# Designing a minibinder for nucleoredoxin-like protein 2

The target is a protein from Ascaridoidea nematodes, identified as nucleoredoxin-like protein 2 by orthology to a human protein.

Target sequence: MSEVLSGCELRTQNGDVVTADDALKEKIVGLYFSAHWCFWCRRFTPTLKEFYEEVGNEEMEIIFVTADRNEKAMMDYYNDSHAKWLYIPFGNSHIDMLWKKYGVRTMPTLIIIKPDGSVITRNGVSNVKRRKPTETLRQWKYGEVVEESKKKCSIM

Starting binder sequence: MVEIIAAEGADGVFLYVIRGDRVWAVFVDDFDEMEADEVPRDEVEYFLPGRPSSPAEVEEILRNLPEHVLEYIRRLMQ

Here is the predicted structure of the unmutated complex.
């Protein structure tokens, strides 16, 4: 596992602590940058939940990386709207580190990474919204951004 | 008076169009498909988890929007 998540405390829906090395072993990882106060996040989270519940967590895992401003808001959002994926506890320094490392400017953002921390795609939200879940997971695992946006045609 | 807040994200462009106490959240994806809805005024300041785009950045974003999106935004303004 890359240094990106080395030593990062992760929690299950029951609040149980798991290590990144154990929980993410051999999996691709979706870093889900989200917050309850964000209108577009509340609109997208149900779609991501359906995706996760269809593909399961044997080959991939999602980690909620909060931008909520207090623990109660974060946990109410997670408990009410999210699937049983993992989260980084409120106040953990890895939250800010991940926002900075991946250059996240807007929400929702879903960044798909390999076990070594390298980026498969920054377009996870679009992938989840536009493709069938099992096809999406297969495409993430085997390496290429499958759908080309109109903006990618600018070789300027 | 109308104010526009905008930012480019990984999956498209986000805008809030503000006219008085009314606010519309607009998202335009990389396939030029638009989603829009009116949202509570108090949700605007939490739209971008960083710094807001500068006026110059907003102007550039607006210049690059598809015409059907610009038409929608103009209707919100008048």

All structures and binding effects described here come from computed models of the complex, not from measurements.

## The binder's sheet and neighboring positions

What happens if the binder takes Phe27→His in strand 3 and Phe31→Tyr in the following loop? The pair is expected to hurt. His27 still lies against the target's Trp40, while Tyr31 keeps the target's Arg130 but loses its Glu147. Binder Asp11 also loses packing with target Ser126. A smaller, more polar ring may cover Trp40 less well, though neither mutation is tested alone.

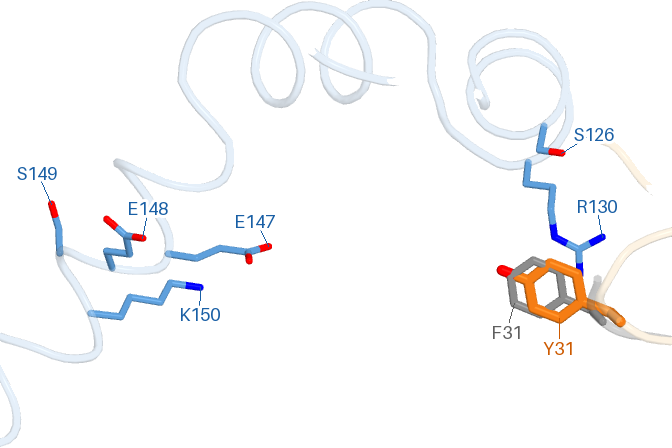
Phe31→Tyr near target Arg130 and Glu147, with the old side chain gray, the new one orange and target residues blue. In every panel, a dashed line is a polar contact in that particular model; some don't hold up in repeat predictions, and the text doesn't count them.

How does the starting sequence respond to Ala7→Lys, Asp11→Met and Glu43→Asp? These are expected to hurt badly, and the variant finds no reliable placement. Originally, Ala7 only grazes target Thr106, and Glu43 in helix 1 forms a salt bridge with target Arg42. The loop residue Asp11 touches target Asn123 and Val125 and hydrogen-bonds to the target backbone at Ser126. Methionine's side chain is poorly suited to that bond, which is one possible cause.

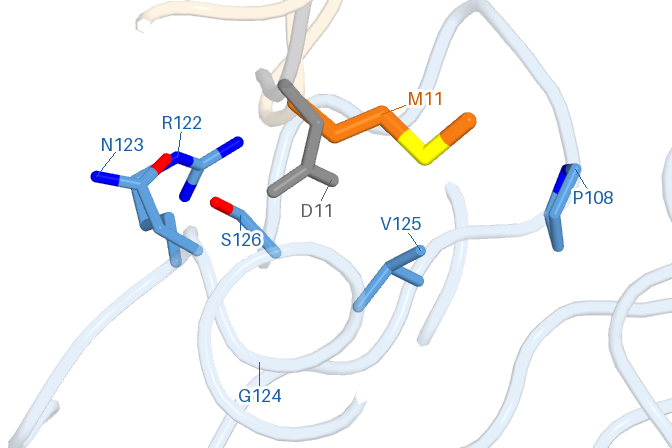
Asp11→Met beside target Asn123, Val125 and Ser126.

What about Phe14→Asp, Glu35→Lys and Glu43→Arg? This combination is also expected to hurt severely, leaving the complex unresolved. In the parent sequence, Phe14 extends from strand 2 onto target Trp40 and Thr106, Glu35 in strand 4 pairs with target Arg43 and Lys129, and Glu43 pairs with target Arg42. Removing an aromatic contact and reversing two complementary charges could each contribute.

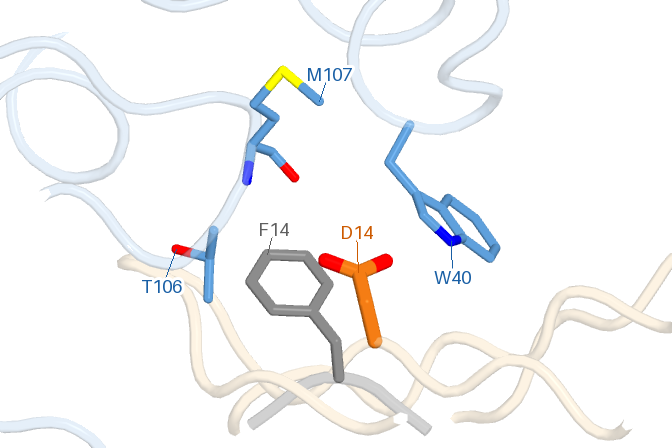
Phe14→Asp beside target Trp40, Thr106 and Met107.

And Phe14→Arg together with Glu43→Asp? The variant is expected to hurt binding greatly. Arg14 keeps the target's Trp40 and Thr106 and adds both packing and a backbone hydrogen bond with its Met107. Asp43 preserves the bridge to target Arg42, but binder Ala10 loses its backbone bond to target Asn123. The contacts hardly explain so large a drop, though a charged group may be costly on this largely nonpolar patch.

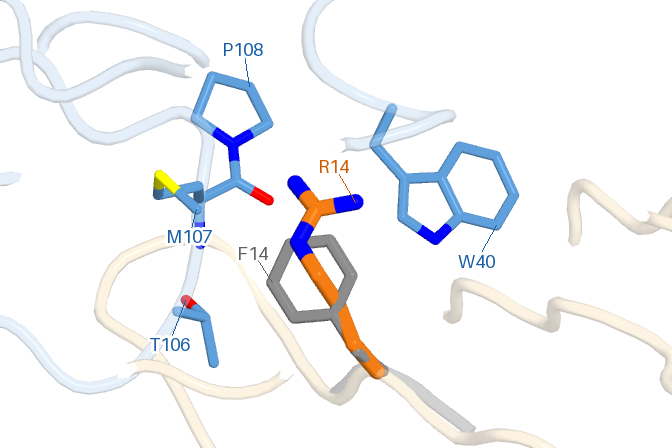
Phe14→Arg among target Trp40, Thr106, Met107 and Pro108.

## Strand 4 and the helices

Suppose the mutations are Phe31→Tyr, Asp37→Val in strand 4 and Gly50→Arg in helix 1? Together they are expected to help, and this variant becomes the parent sequence. Val37 gives up a salt bridge with target Arg43 but touches target Trp40 as well as Phe39, a good setting for a nonpolar side chain. Arg50 reaches target Ala67 and Trp99, where glycine made no lasting contact. Tyr31 again keeps only target Arg130.

The binder also shifts, bringing its Phe14 to target Met107, Asp32 to target Lys151 and Glu43 to target Trp37, while its Glu35 leaves target Lys129. Wider coverage of aromatic surface may explain the gain, but no single mutation can claim it.

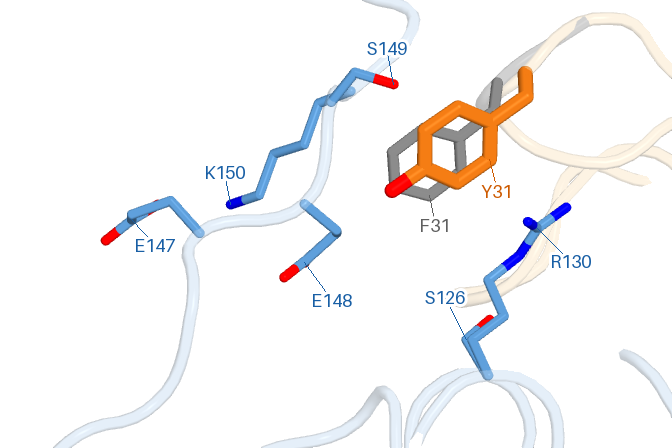
Phe31→Tyr near target Arg130, Glu147 and Ser149.

How do Val13→Ile in strand 2, Ser53→Leu in a loop and Glu57→Lys in helix 2 fare? A large setback is expected: they hurt. Position 13 stays clear of the target either way. Ser53 had a hydrogen bond and Glu57 a salt bridge with target Arg105, and both disappear. Lysine may also be unwelcome near that positive residue. Elsewhere, binder Phe14 loses target Met107, and binder Arg50 approaches the like-charged target Arg69.

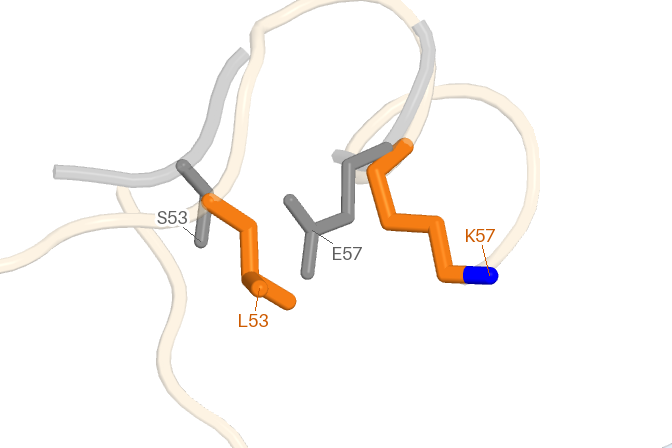
Ser53→Leu and Glu57→Lys, with the old binder laid onto the new pose and no target residue close enough to draw.

What follows from Phe14→Ile, Glu43→Phe and Tyr46→Val? They are expected to hurt heavily, and no dependable binding arrangement emerges. The parent's Phe14 spans target Trp40, Thr106, Met107 and Pro108. In helix 1, Glu43 touches target Trp37 and Cys38 and hydrogen-bonds to the target backbone at Phe39, while Tyr46 meets target Trp37 and Arg69. The smaller side chains probably cover less surface, and phenylalanine cannot supply glutamate's hydrogen bond.

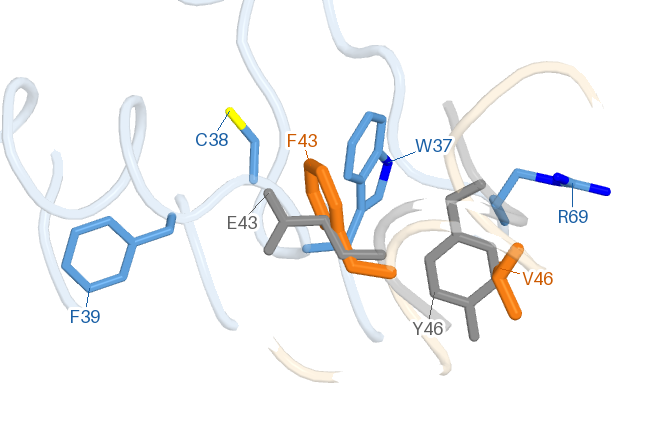
Glu43→Phe and Tyr46→Val laid onto the parent's pose, near target Trp37, Cys38, Phe39 and Arg69.

## Contacts along the strands

Does anything change with Ala7→Leu in strand 1 and Glu57→Asp? Binding is expected to stay about the same, so the parent sequence is retained. Leu7 makes fuller contact with target Thr106 than alanine does. The shorter Asp57 loses the bridge to target Arg105, and binder Asp32 loses its bridge to target Lys151. Gains and losses may cancel, or all may be minor. Either way, the bridge from position 57 appears dispensable here.

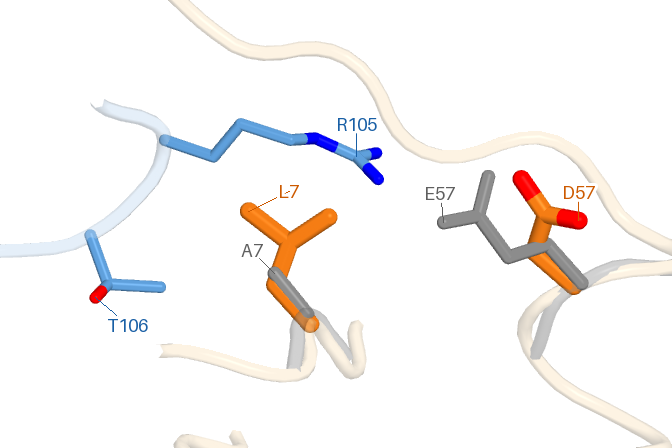
Ala7→Leu and Glu57→Asp near target Arg105 and Thr106.

What if Asp11→Tyr is paired with Ala25→Glu in strand 3? The two are expected to hurt a great deal, and the binder's position becomes uncertain. The parent's Asp11 touches target Val125 and hydrogen-bonds to both the side chain and backbone of target Ser126, an arrangement a bulky ring is unlikely to reproduce. Ala25 sits against target Trp40, where glutamate may be too large or too charged.

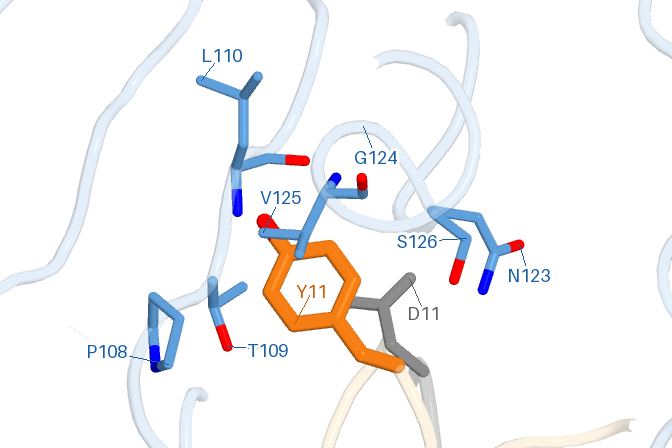
Asp11→Tyr laid onto the parent's pose, beside target Asn123, Val125 and Ser126.

How does the binder take Val37→Trp with Glu43→Tyr? These mutations are expected to hurt substantially. The new tryptophan keeps target Phe39 and Trp40 and adds target Arg43. Tyr43 touches target Phe39 and hydrogen-bonds to target Arg42, but abandons glutamate's backbone bond and its contacts with target Trp37 and Cys38. Binder Phe47 loses target Trp37 too, and binder Phe14 loses target Met107. The two large rings may keep neighboring residues from seating properly.

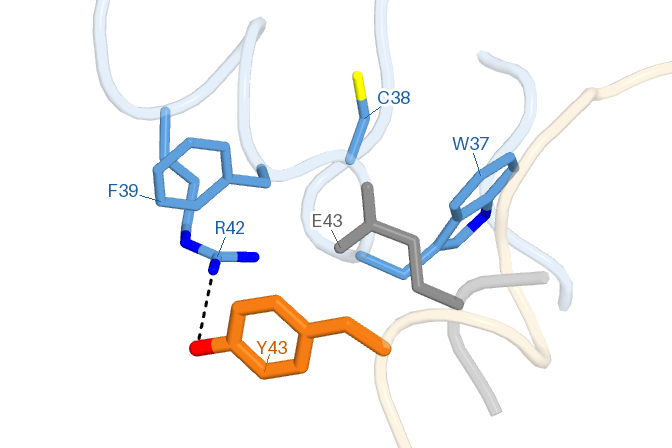
Glu43→Tyr near target Trp37, Cys38, Phe39 and Arg42.

## The end of helix 1

What comes of Pro49→Arg in helix 1 and Arg51→Trp in the loop beyond it? This pair is expected to help, and both mutations pass into the new parent sequence. Arg51 only brushed target Arg105, whereas Trp51 rests against target Trp99, Arg105 and Met107. A broad, neutral ring suits aromatic and methionine neighbors and can lie along an arginine without repelling it. Binder Glu43 also gains packing with target Phe39.

Arg49 sits near the like-charged target Arg69, which proline scarcely reached. That makes tryptophan the more plausible source of the gain, although the two mutations are never separated.

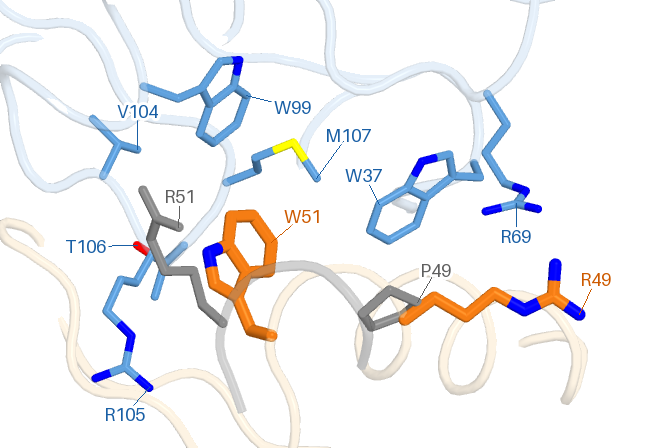
Arg51→Trp and Pro49→Arg near target Arg69, Trp99, Arg105 and Met107.

## Polar contacts and adjoining loops

What do Tyr16→Phe in strand 2 and Asp29→Asn in strand 3 do? They are expected to hurt sharply. Phe16 meets target Trp37 more fully than tyrosine does, but neutral Asn29 loses aspartate's salt bridge to target Arg130. The binder shifts, its Ala10 leaving target Arg122 and Asn123 and its Asp11 leaving target Val125. The bridge may help hold this edge in place, though the missing tyrosine hydroxyl could matter too.

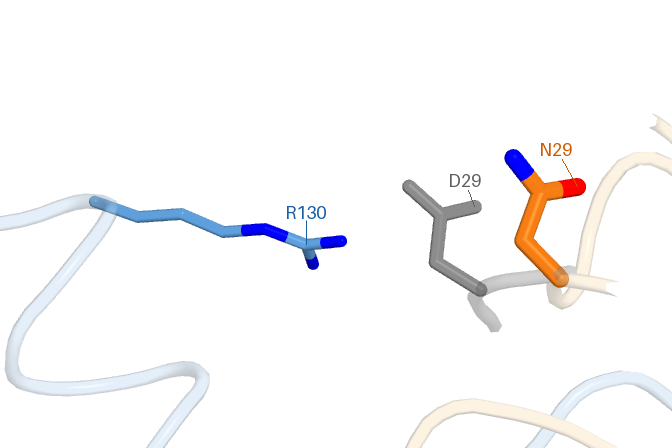
Asp29→Asn beside target Arg130.

How about Glu35→His with Glu43→Leu? The variant is expected to hurt markedly, yielding no trustworthy model of the complex. The parent's Glu35 lies against target Trp40 and pairs with target Arg43, while its Glu43 touches target Trp37, Cys38 and Phe39 and bonds to the backbone of the last. Histidine lacks the negative charge and leucine cannot form a side-chain hydrogen bond, so two polar attachments are probably lost at once.

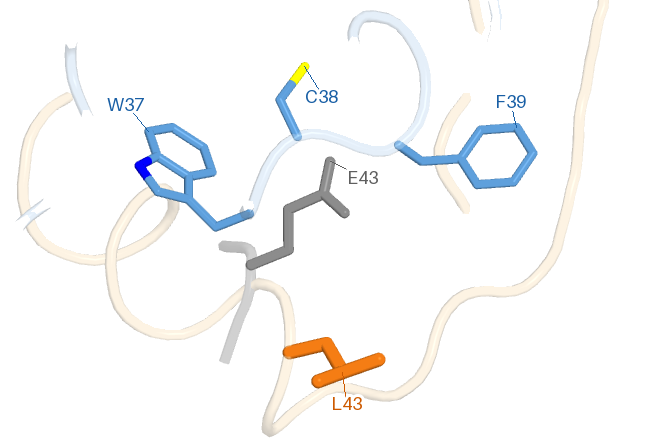
Glu43→Leu laid onto the parent's pose, near target Trp37, Cys38 and Phe39.

What is the effect of two loop mutations, Asp30→Glu and Pro40→Ala? They are expected to hurt. Glu30 trades aspartate's contact with target Ser149 for a salt bridge to target Arg130, while position 40 stays off the interface. The binder moves, and again its Ala10 loses target Arg122 and the backbone bond to target Asn123, and its Asp11 loses target Val125. The new bridge may pull it out of register, or removing proline may loosen the loop.

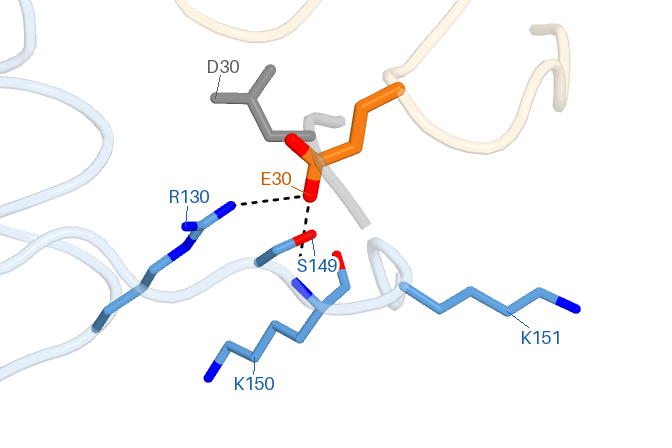
Asp30→Glu near target Arg130, Ser149 and Lys151.

## Strands 1 and 2 and the face of helix 1

Where do Ala7→Leu, Gly9→Met and Phe47→Tyr lead? They are expected to hurt severely, with the binder settling nowhere convincingly. In the parent sequence, Ala7 and Gly9 in strand 1 just skim target Thr106, and Phe47 in helix 1 lies against target Trp37. Leu7 was tolerated in an earlier variant, so suspicion falls more on crowding at position 9 or the added hydroxyl at 47.

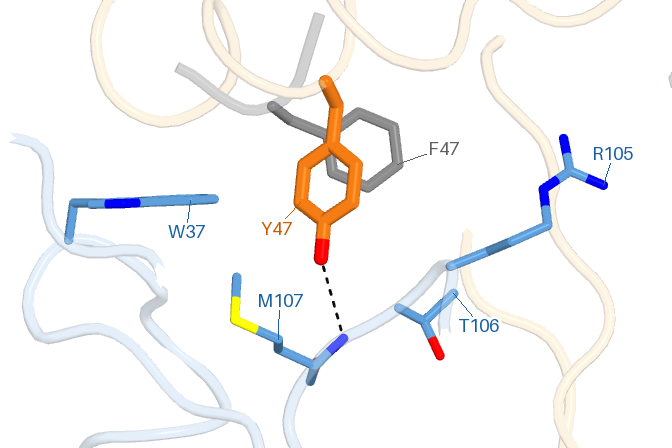
Phe47→Tyr near target Trp37, Arg105, Thr106 and Met107.

And if helix 1 takes Phe47→Gln and Arg50→Lys? This is expected neither to help nor to hurt appreciably, and the parent sequence stays. Gln47 maintains contact with target Trp37, Lys50 keeps target Ala67 and Trp99, and binder Trp51 adds target Thr106. Position 47 apparently does not require a ring, and either long, basic side chain seems adequate at 50.

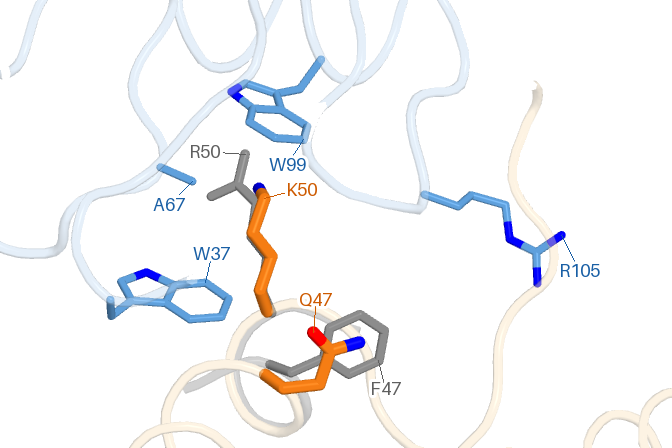
Arg50→Lys and Phe47→Gln near target Trp37, Ala67 and Trp99.

What results from Phe14→Met, Tyr16→Lys and Tyr31→Glu? Binding is expected to be badly hurt, and the model gives no firm placement. Three rings disappear: Phe14 from the target patch around Trp40 and Met107, Tyr16 from the fringe of target Trp37, and Tyr31 from beside target Arg130. Flexible methionine may fill the first site less well, but the other changes could also disturb the interface or the fold.

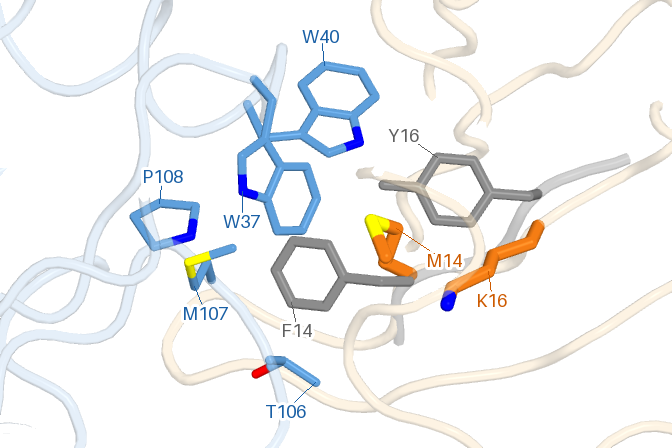
Phe14→Met and Tyr16→Lys laid onto the parent's pose, near target Trp37, Trp40, Thr106, Met107 and Pro108.

## What the target wants from a binder

The best design carries Phe31→Tyr, Asp37→Val, Pro49→Arg, Gly50→Arg and Arg51→Trp. Its interface is modelled with confidence, and it is predicted to bind far better than the starting sequence.

Final binder sequence: MVEIIAAEGADGVFLYVIRGDRVWAVFVDDYDEMEAVEVPRDEVEYFLRRWPSSPAEVEEILRNLPEHVLEYIRRLMQ

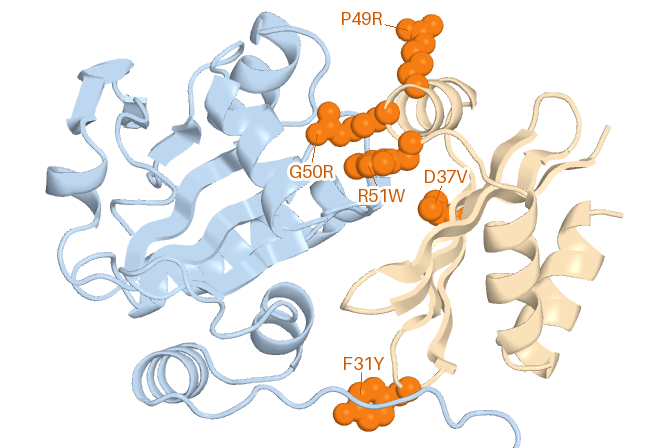
The whole final complex, with the target pale blue, the binder pale orange and side chains that differ from the start as orange spheres.

The predictions favor covering the target's exposed aromatic residues. Binder Phe14, Ala25, Phe27 and Val37 surround target Trp40, with Val37 and Val39 also meeting target Phe39. Binder Tyr46 and Phe47 lie against target Trp37, and binder Trp51 and a long arginine or lysine at 50 cover target Trp99. Every variant replacing Phe14 fares far worse, although each carries other mutations.

Around this surface, the predictions favor precisely placed acidic side chains: binder Asp11 at target Ser126, Asp29 at target Arg130, Glu35 at target Arg43 and Glu43 at the target's Phe39 backbone. The bond between binder Ala10 and the target's Asn123 backbone also appears worth preserving. Binder positions 7, 47 and 57 tolerate some substitutions but not every combination.

With the caveat that mutations are only tested in groups, the predictions argue against replacing those four acids, putting charges at binder positions 14 or 25, or adding much bulk at 9 or 37. They also disfavor a new contact that comes at the cost of shifting the binder's Ala10–Asp11 loop out of its seat.